Client: The target is the error-prone repair protein UmuD from Pseudomonas syringae pv. actinidiae: MNVASIRKLLPSAQKLPVISGCATGGFPNPAADYYEPPVSLDELLNTRAPHVWVVRLQGNSMEGAGLFSGSRLVVDRAVEALAGRIVLAYVDNQPLVKRLSGSPAGWVLESEHPDYKPVTPLEYEAMEVFGVVTWSITPHVG

The starting minibinder is: SYLEIMTQTIEGETPEEAAEDVKELAVLAGGKSTRIKNPDDVKILSVENLGDNIYRVTFEYEKIVR

The predicted pose of the binder on its target:
């Protein structure tokens, strides 16, 4: 199972400064990119909605999608589950983060790693999509 | 139907909050295979403090035989 923990997210009013401009090898455009207003992470991540939860990912089964062990995933229950979207699902009452794909027999749950096989409708008795992963936050220290 | 015991690792400020959040989660995540319609359908059996505001909550609910 690739979910380490889950948390209901509490809103925060704090806004963070945004540094903008060219951070790559290109030339900066000072007139267009010098300053942006501060950002609330709650506004950016839509965490004030009553349908938002945060999942802590573990393992490497989703690394091909840029989701790594220790990543925090914002899960929004109000977003429609569609093929191609990454979801938190409860498969036989166990949480699992996978990419959703369709088949004639029902939803298929695909990993983003070659060593992991899809979970097909023949392999589960009950599956409930809990919500869609809308953001990931991956720590680079610690 | 029968009673099923499950665990959920969840973050919270207190063990009471963790337990209440697990009940809400079970209502939202429960599907056709459970008789969970509201938080009172979930019985908390234990709440283990794992440190760092992380709890392992053991709980019980009715599962529908297919």
């Amino acid at each position: 199972m690739n979910v380490a923990s889950i948390r209901k997210l509490l809103p925060s009013a704090q806004k963070l400064p945004v540094i903008s401009g060219c951070a790559t090898g290109g030339f900066p455009n000072p007139a267009a990119d010098y300053y942006e207003p501060p950002v609330s992470l709650d506004e950016l991540l839509n965490t004030r909605a009553p349908h938002v939860w945060v999942v802590r990912l573990q393992g490497n089964s989703m690394e091909g999608a840029g989701l790594f062990s220790g990543s925090r995933l914002v899960v929004d229950r109000a977003v429609e589950a569609l093929a191609g979207r990454i979801v938190l699902a409860y498969v036989d009452n166990q949480p699992l983060v996978k990419r959703l794909s369709g088949s004639p027999a029902g939803w298929v749950l695909e990993s983003e790693h070659p060593d992991y096989k899809p979970v097909t409708p023949l392999e589960y008795e009950a599956m409930e999509v809990f919500g869609v992963v809308t953001w990931s936050i991956t720590p680079h220290v610690g | 139907s029968y009673l099923e015991i499950m665990t959920q690792t969840i973050e919270g400020e207190t063990p009471e909050e963790a337990a209440e959040d697990v009940k809400e989660l079970a209502v939202l995540a429960g599907g056709k295979s459970t008789r969970i319609k509201n938080p009172d359908d979930v019985k908390i059996l234990s709440v283990e403090n794992l440190g760092d505001n992380i709890y392992r909550v053991t709980f019980e609910y009715e599962k529908i035989v297919r």

Consultant: None of these binders has been made or tested, so structures and binding effects alike are predictions.

Client: The first round is Leu25→His, in the binder's first helix. The leucine rests against target Ile6, Trp53, Tyr90 and Phe130. What happens to engagement?

Consultant: It is predicted to weaken, and no reliable binding pose emerges. That largely aromatic, nonpolar patch probably suits leucine better than a polar ring.

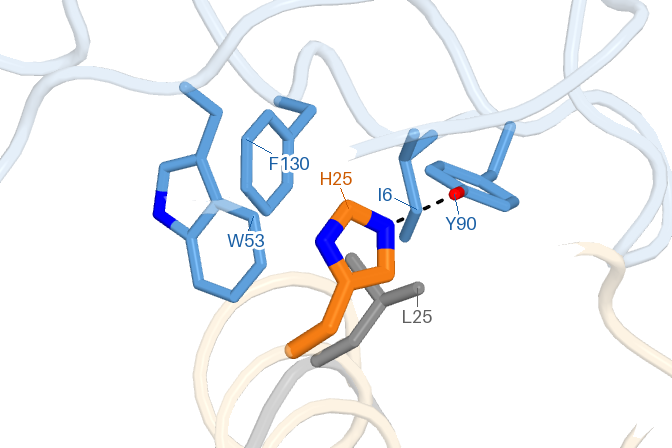
Leu25→His with target Ile6, Trp53, Tyr90 and Phe130, showing the old side chain in gray, the new in orange and target residues in blue. In every panel, a dashed line is a polar contact in that particular model; a bond that most other predictions lack is treated as absent in the text.

Client: Binder Glu13, in a loop, forms a salt bridge with target Arg7. How does Glu13→Asp rank against the starting design?

Consultant: About level in predicted binding. The shorter acid still reaches Arg7, so either length seems to serve. The mutation is not kept.

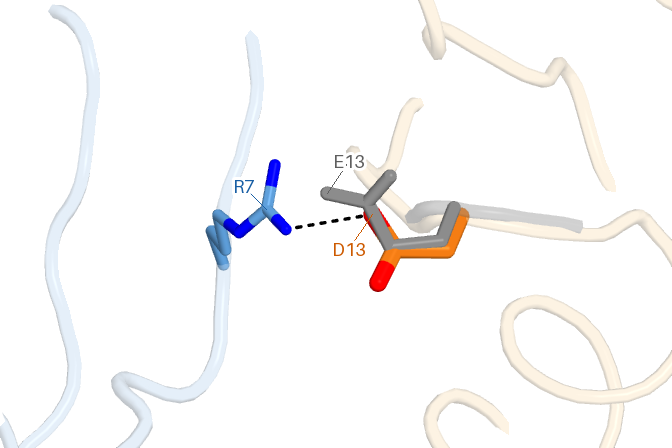
Glu13→Asp beside target Arg7.

Client: Next come Glu4→Ala, Met6→Arg, Ile10→Pro and Glu24→Lys. On the binder's first strand, Glu4 hydrogen-bonds to target Asn93, Met6 touches Asn93 and Gln94, and Ile10 touches Ile6. Helical Glu24 contacts target Trp53 and pairs with Lys8. True or false: this set favors binding.

Consultant: False; predicted binding is far worse, with no dependable pose. Proline may distort the strand, and lysine would face a like charge at target Lys8, but the effects cannot be separated.

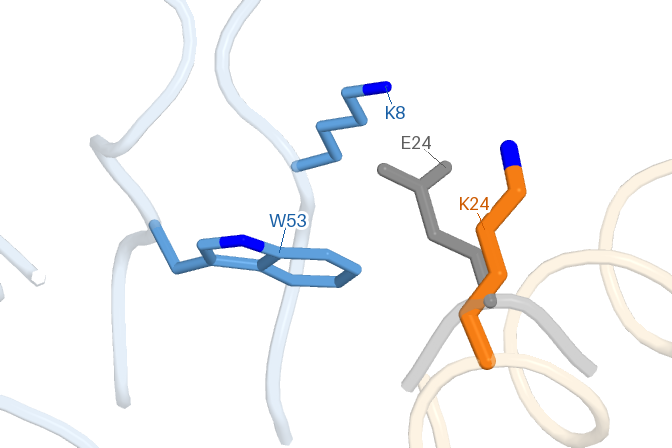
Glu24→Lys with target Lys8 and Trp53, the variant laid onto the earlier design's pose.

Client: Take Leu28→Trp with Gly31→Leu. Helical Leu28 lies against target Trp53, Arg77 and Phe130, while Gly31, in a loop, grazes target Glu128. Which binds more strongly, variant or starting design?

Consultant: The starting design, by prediction. The variant cannot be placed with confidence. Both mutations add bulk, so crowding is plausible at either site.

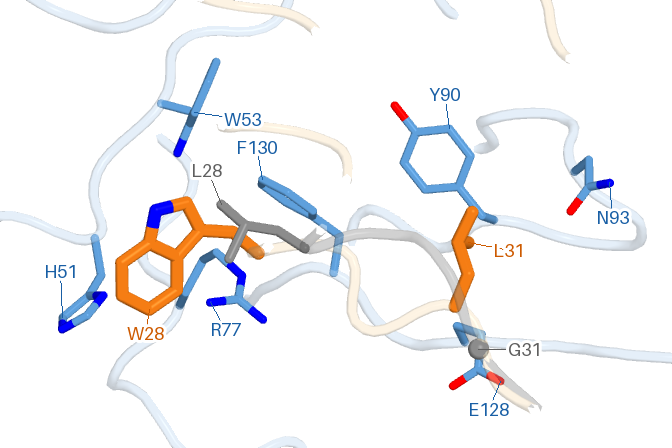
Leu28→Trp and Gly31→Leu near target Trp53, Arg77, Glu128 and Phe130.

Client: What does Leu25→Lys with Arg66→Asn do to engagement? Leu25 covers the target's nonpolar patch, and the binder's terminal Arg66 only brushes target Glu125.

Consultant: It probably becomes far weaker, and the pose is uncertain. Burying a charge at binder position 25 is the likelier cause, though it is not isolated.

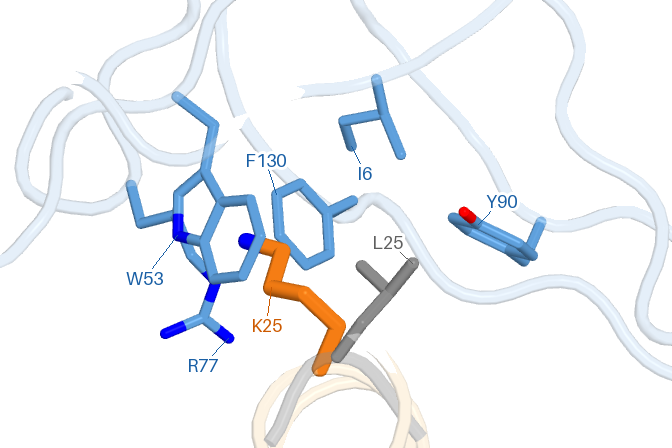
Leu25→Lys with target Ile6, Trp53, Tyr90 and Phe130, the variant laid onto the earlier design's pose.

Client: Where does Met6→Asn rank? This binder strand residue leans on target Asn93 and Gln94.

Consultant: Far above the starting design in predicted binding, making it the current lead. Asparagine hydrogen-bonds to the backbone of target Asn93 and to Gln94, although binder Tyr61 loses its bond to Asn93. A small amide apparently matches these polar neighbors better than methionine does.

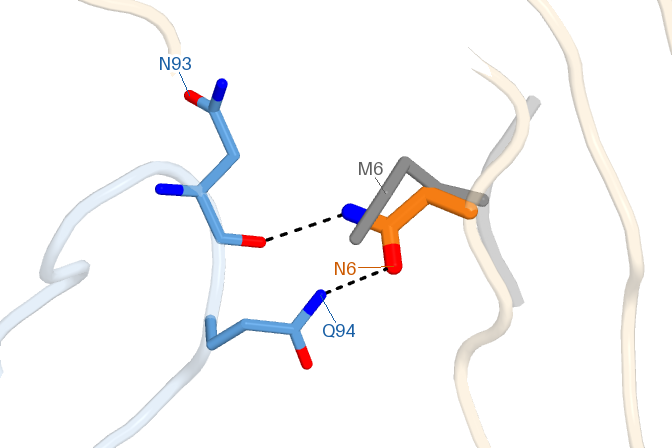
Met6→Asn beside target Asn93 and Gln94.

Client: Binder Glu11, on the first strand, hydrogen-bonds to target Ser5, pairs backbones with Ile6, and forms salt bridges with Arg7 and Arg72. True or false: Glu11→Asn favors binding over the current lead.

Consultant: False; the predicted loss is large. Asparagine keeps the hydrogen bonds, and binder Lys32 gains a backbone bond to target Glu128, but the salt bridges vanish. The negative charge seems to be what is missed.

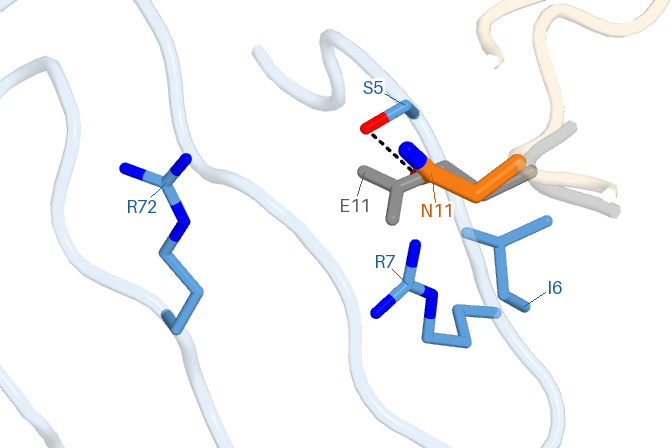
Glu11→Asn with target Ser5, Ile6, Arg7 and Arg72.

Client: Now Glu4→Trp, Glu24→Asp, Leu25→Val and Leu28→His. Glu4 bonds to target Asn93, Glu24 pairs with Lys8, and the leucines cover the surface around Trp53 and Phe130. Is the variant or the current lead stronger?

Consultant: The current lead is predicted to bind more strongly. Binder Trp4 finds no lasting contact. Asp24 and Val25 keep their partners, while His28 hydrogen-bonds to target Arg77 but leaves Trp53. The lost Asn93 bond or thinner nonpolar packing could be responsible.

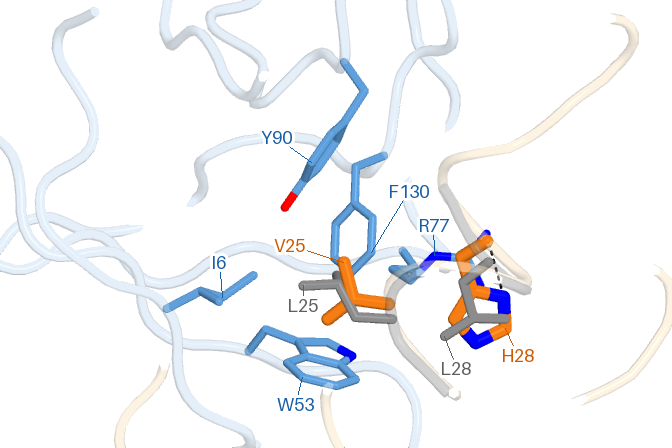
Leu25→Val and Leu28→His with target Ile6, Trp53, Arg77, Tyr90 and Phe130.

Client: What should I expect from Asp21→Gln with Leu25→Arg? In the binder's helix, Asp21 skims target Lys8 and Trp53, and Leu25 sits on the nonpolar patch.

Consultant: Probably much weaker engagement. Gln21 bonds to the backbone of target Lys8, and Arg25 to Tyr90, but Arg25 leaves target Ile6 and binder Glu11 loses its bridge to Arg72. As with histidine and lysine, polarity at position 25 looks costly.

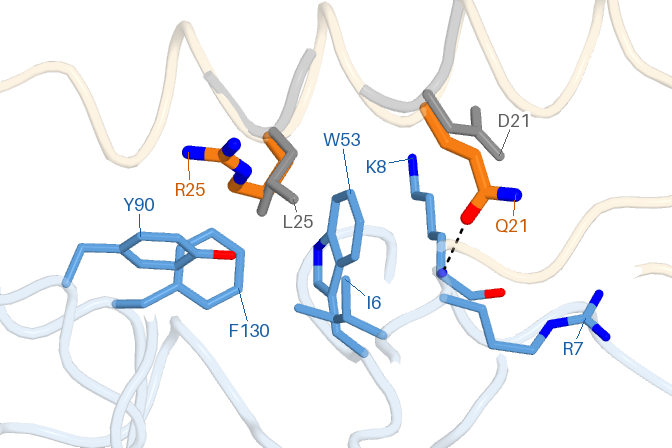
Leu25→Arg and Asp21→Gln with target Ile6, Lys8, Trp53, Tyr90 and Phe130.

Client: How do Tyr2→Arg, Ile10→Phe, Leu25→Ile and Ile54→Val rank together? Ile10 touches target Ile6, Leu25 fills the patch, and the other two, both on strands, make no sustained target contact.

Consultant: Above the current lead in predicted binding, so all four carry forward. Phe10 and Ile25 keep the same partners, and Arg2 and Val54 stay off the interface. Binder Gln8 now nestles against target Tyr90 and Pro95, and Glu11 against Ser5. The fit may be snugger, but no single mutation can take credit.

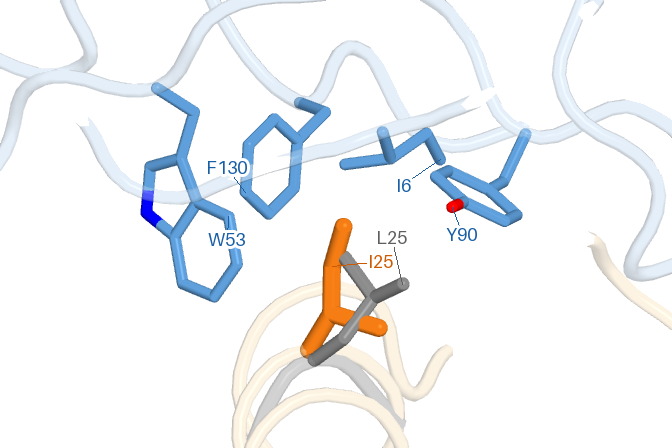
Leu25→Ile with target Ile6, Trp53, Tyr90 and Phe130.

Client: Consider Gln8→Met, Glu24→Tyr, Gly31→Ala and Lys32→Arg. Binder Gln8, on the first strand, hydrogen-bonds to target Tyr90, and Glu24 pairs with Lys8. The two loop residues hardly reach target Glu128. True or false: these favor binding.

Consultant: False; they are predicted to disfavor it strongly, leaving no trustworthy pose. Methionine lacks glutamine's amide and tyrosine lacks glutamate's charge, and either loss might matter.

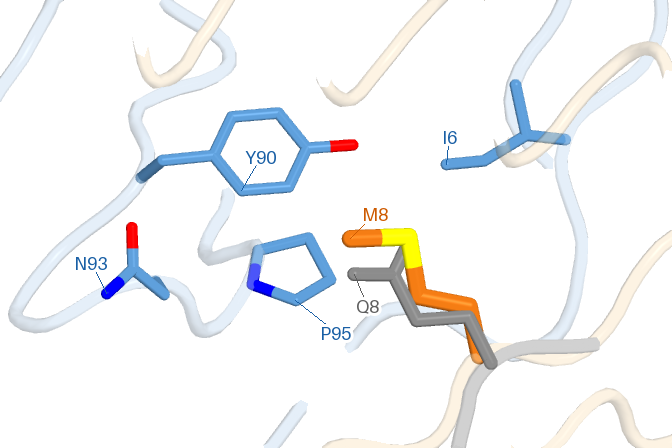
Gln8→Met with target Ile6, Tyr90, Asn93 and Pro95.

Client: In the current lead, binder Glu11 bonds to target Ser5 and Ile6 and bridges to Arg7, Arg56 and Arg72. Which is stronger, that design or Glu11→Val?

Consultant: The current lead, by a wide predicted margin. Valine keeps the backbone pairing with target Ile6 and touches Arg7, but loses the Ser5 bond and the salt bridges. Suiting a strand evidently cannot make up for the missing acid.

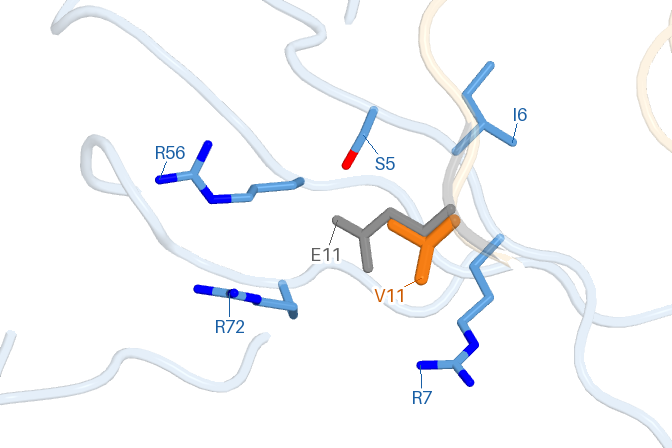
Glu11→Val with target Ser5, Ile6, Arg7, Arg56 and Arg72.

Client: What does Phe10→Met with Asn49→Asp do to engagement? Binder Phe10 contacts target Ile6, while Asn49, on the second strand, has no regular partner on the target.

Consultant: It probably strengthens, and this becomes the current lead. Met10 still touches target Ile6, Asp49 stays off the interface, and binder Gln8 loses its packing against Tyr90 and Pro95. The contacts do not explain the gain.

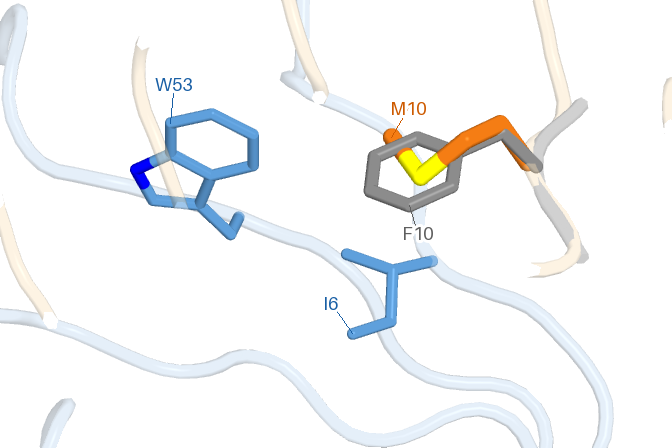
Phe10→Met with target Ile6 and Trp53.

Client: How does Gln8→Phe with Glu24→Phe rank? Binder Gln8 still bonds to target Tyr90, and Glu24 pairs with Lys8 alongside Trp53.

Consultant: Far below the current lead in predicted binding, with no convincing pose. Despite the nearby aromatics, at least one of these positions seems to need its polar group or to lack room for a ring.

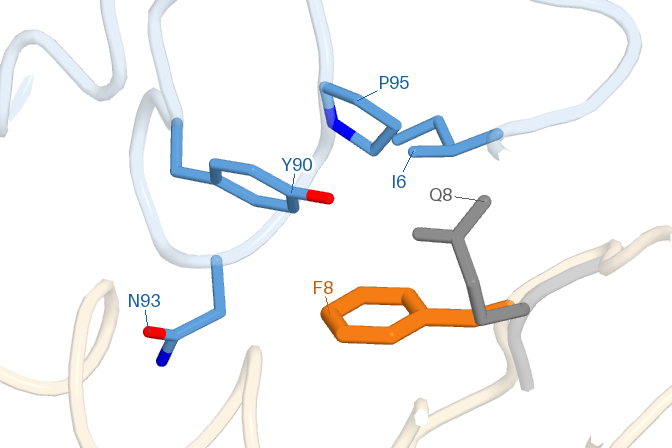
Gln8→Phe with target Ile6, Tyr90, Asn93 and Pro95.

Client: True or false: Glu11→Leu with Ala29→Arg favors binding. Binder Glu11 now bridges to target Arg56 and Arg72, and helical Ala29 touches target Tyr90.

Consultant: False; predicted binding falls sharply. Arg29 gains a salt bridge to target Glu128 and a hydrogen bond to Asn93. However, Leu11 loses the arginine bridges and the Ser5 bond, binder Asn6 loses its hydrogen bonds, and Ile25 leaves target Ile6. Removing the acid may be enough, though Arg29 could also unsettle the fit.

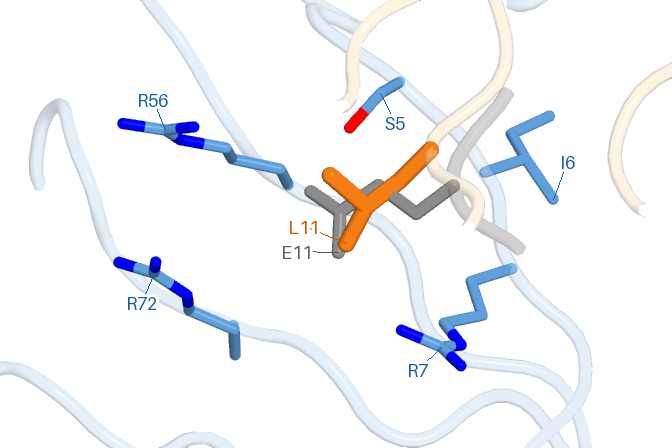
Glu11→Leu with target Ser5, Ile6, Arg7, Arg56 and Arg72.

Client: Glu11→Gln alters that same partner of target Ser5, Arg56 and Arg72. Which binds more strongly, variant or current lead?

Consultant: The current lead is expected to. Glutamine keeps the backbone pairing, and binder Thr9 gains contact with target Ala4, but the salt bridges and Ser5 bond disappear. Since the shape is nearly unchanged, this points to the charge itself.

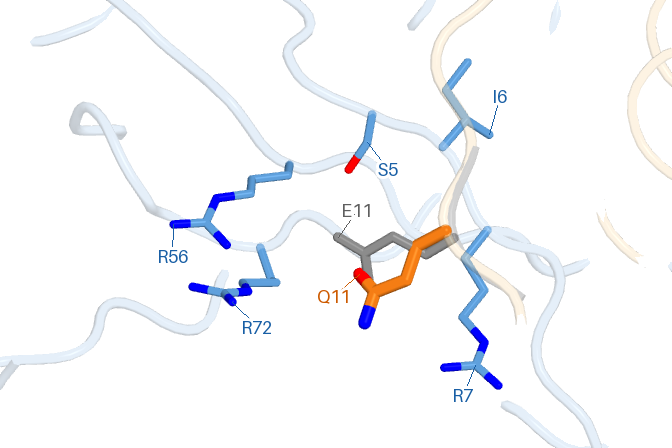
Glu11→Gln with target Ser5, Ile6, Arg7, Arg56 and Arg72.

Client: What is the consequence of Leu28→Tyr with Tyr61→Leu? Binder Leu28 rests on target Arg77 and Phe130, and Tyr61, on the third strand, makes only glancing contact with target Asn93.

Consultant: Probably far weaker engagement. Both new residues keep those partners, yet binder Asn6 loses its bonds to target Asn93 and Gln94. Either mutation might shift the binder enough to break them.

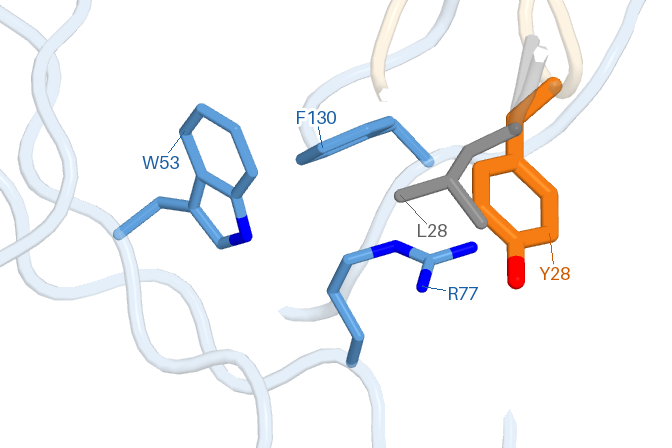
Leu28→Tyr with target Trp53, Arg77 and Phe130.

Client: Which design is best overall?

Consultant: The one from the Phe10→Met and Asn49→Asp round, predicted to bind far better than the start, with a confidently modelled interface. It carries Tyr2→Arg, Met6→Asn, Ile10→Met, Leu25→Ile, Asn49→Asp and Ile54→Val: SRLEINTQTMEGETPEEAAEDVKEIAVLAGGKSTRIKNPDDVKILSVEDLGDNVYRVTFEYEKIVR

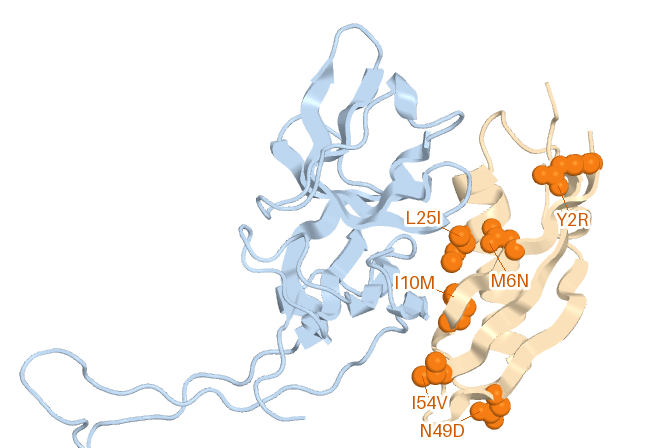
The final complex, with the target in pale blue, the binder in pale orange and side chains that differ from the start as orange spheres.

Client: So what does this target want from a binder?

Consultant: The predictions favor a strand that pairs with the backbone of target Ile6 through binder positions 9 and 11. The clearest preferences are glutamate at 11, facing the target's arginines, and asparagine at 6, bonding to target Asn93 and Gln94. Position 10 accommodates several nonpolar side chains, and 13 takes either acid.

On the helix, they favor isoleucine or leucine at 25, against target Ile6, Trp53, Tyr90 and Phe130. They also support keeping Glu4, Gln8, Glu24, Leu28 and Ala29, though those were changed only in combinations.

They argue against neutralizing position 11, putting polar or charged groups at 25 and, less certainly, placing large aromatics at 8, 24 or 28. New contacts elsewhere did not offset the predicted cost of disturbing these main interactions.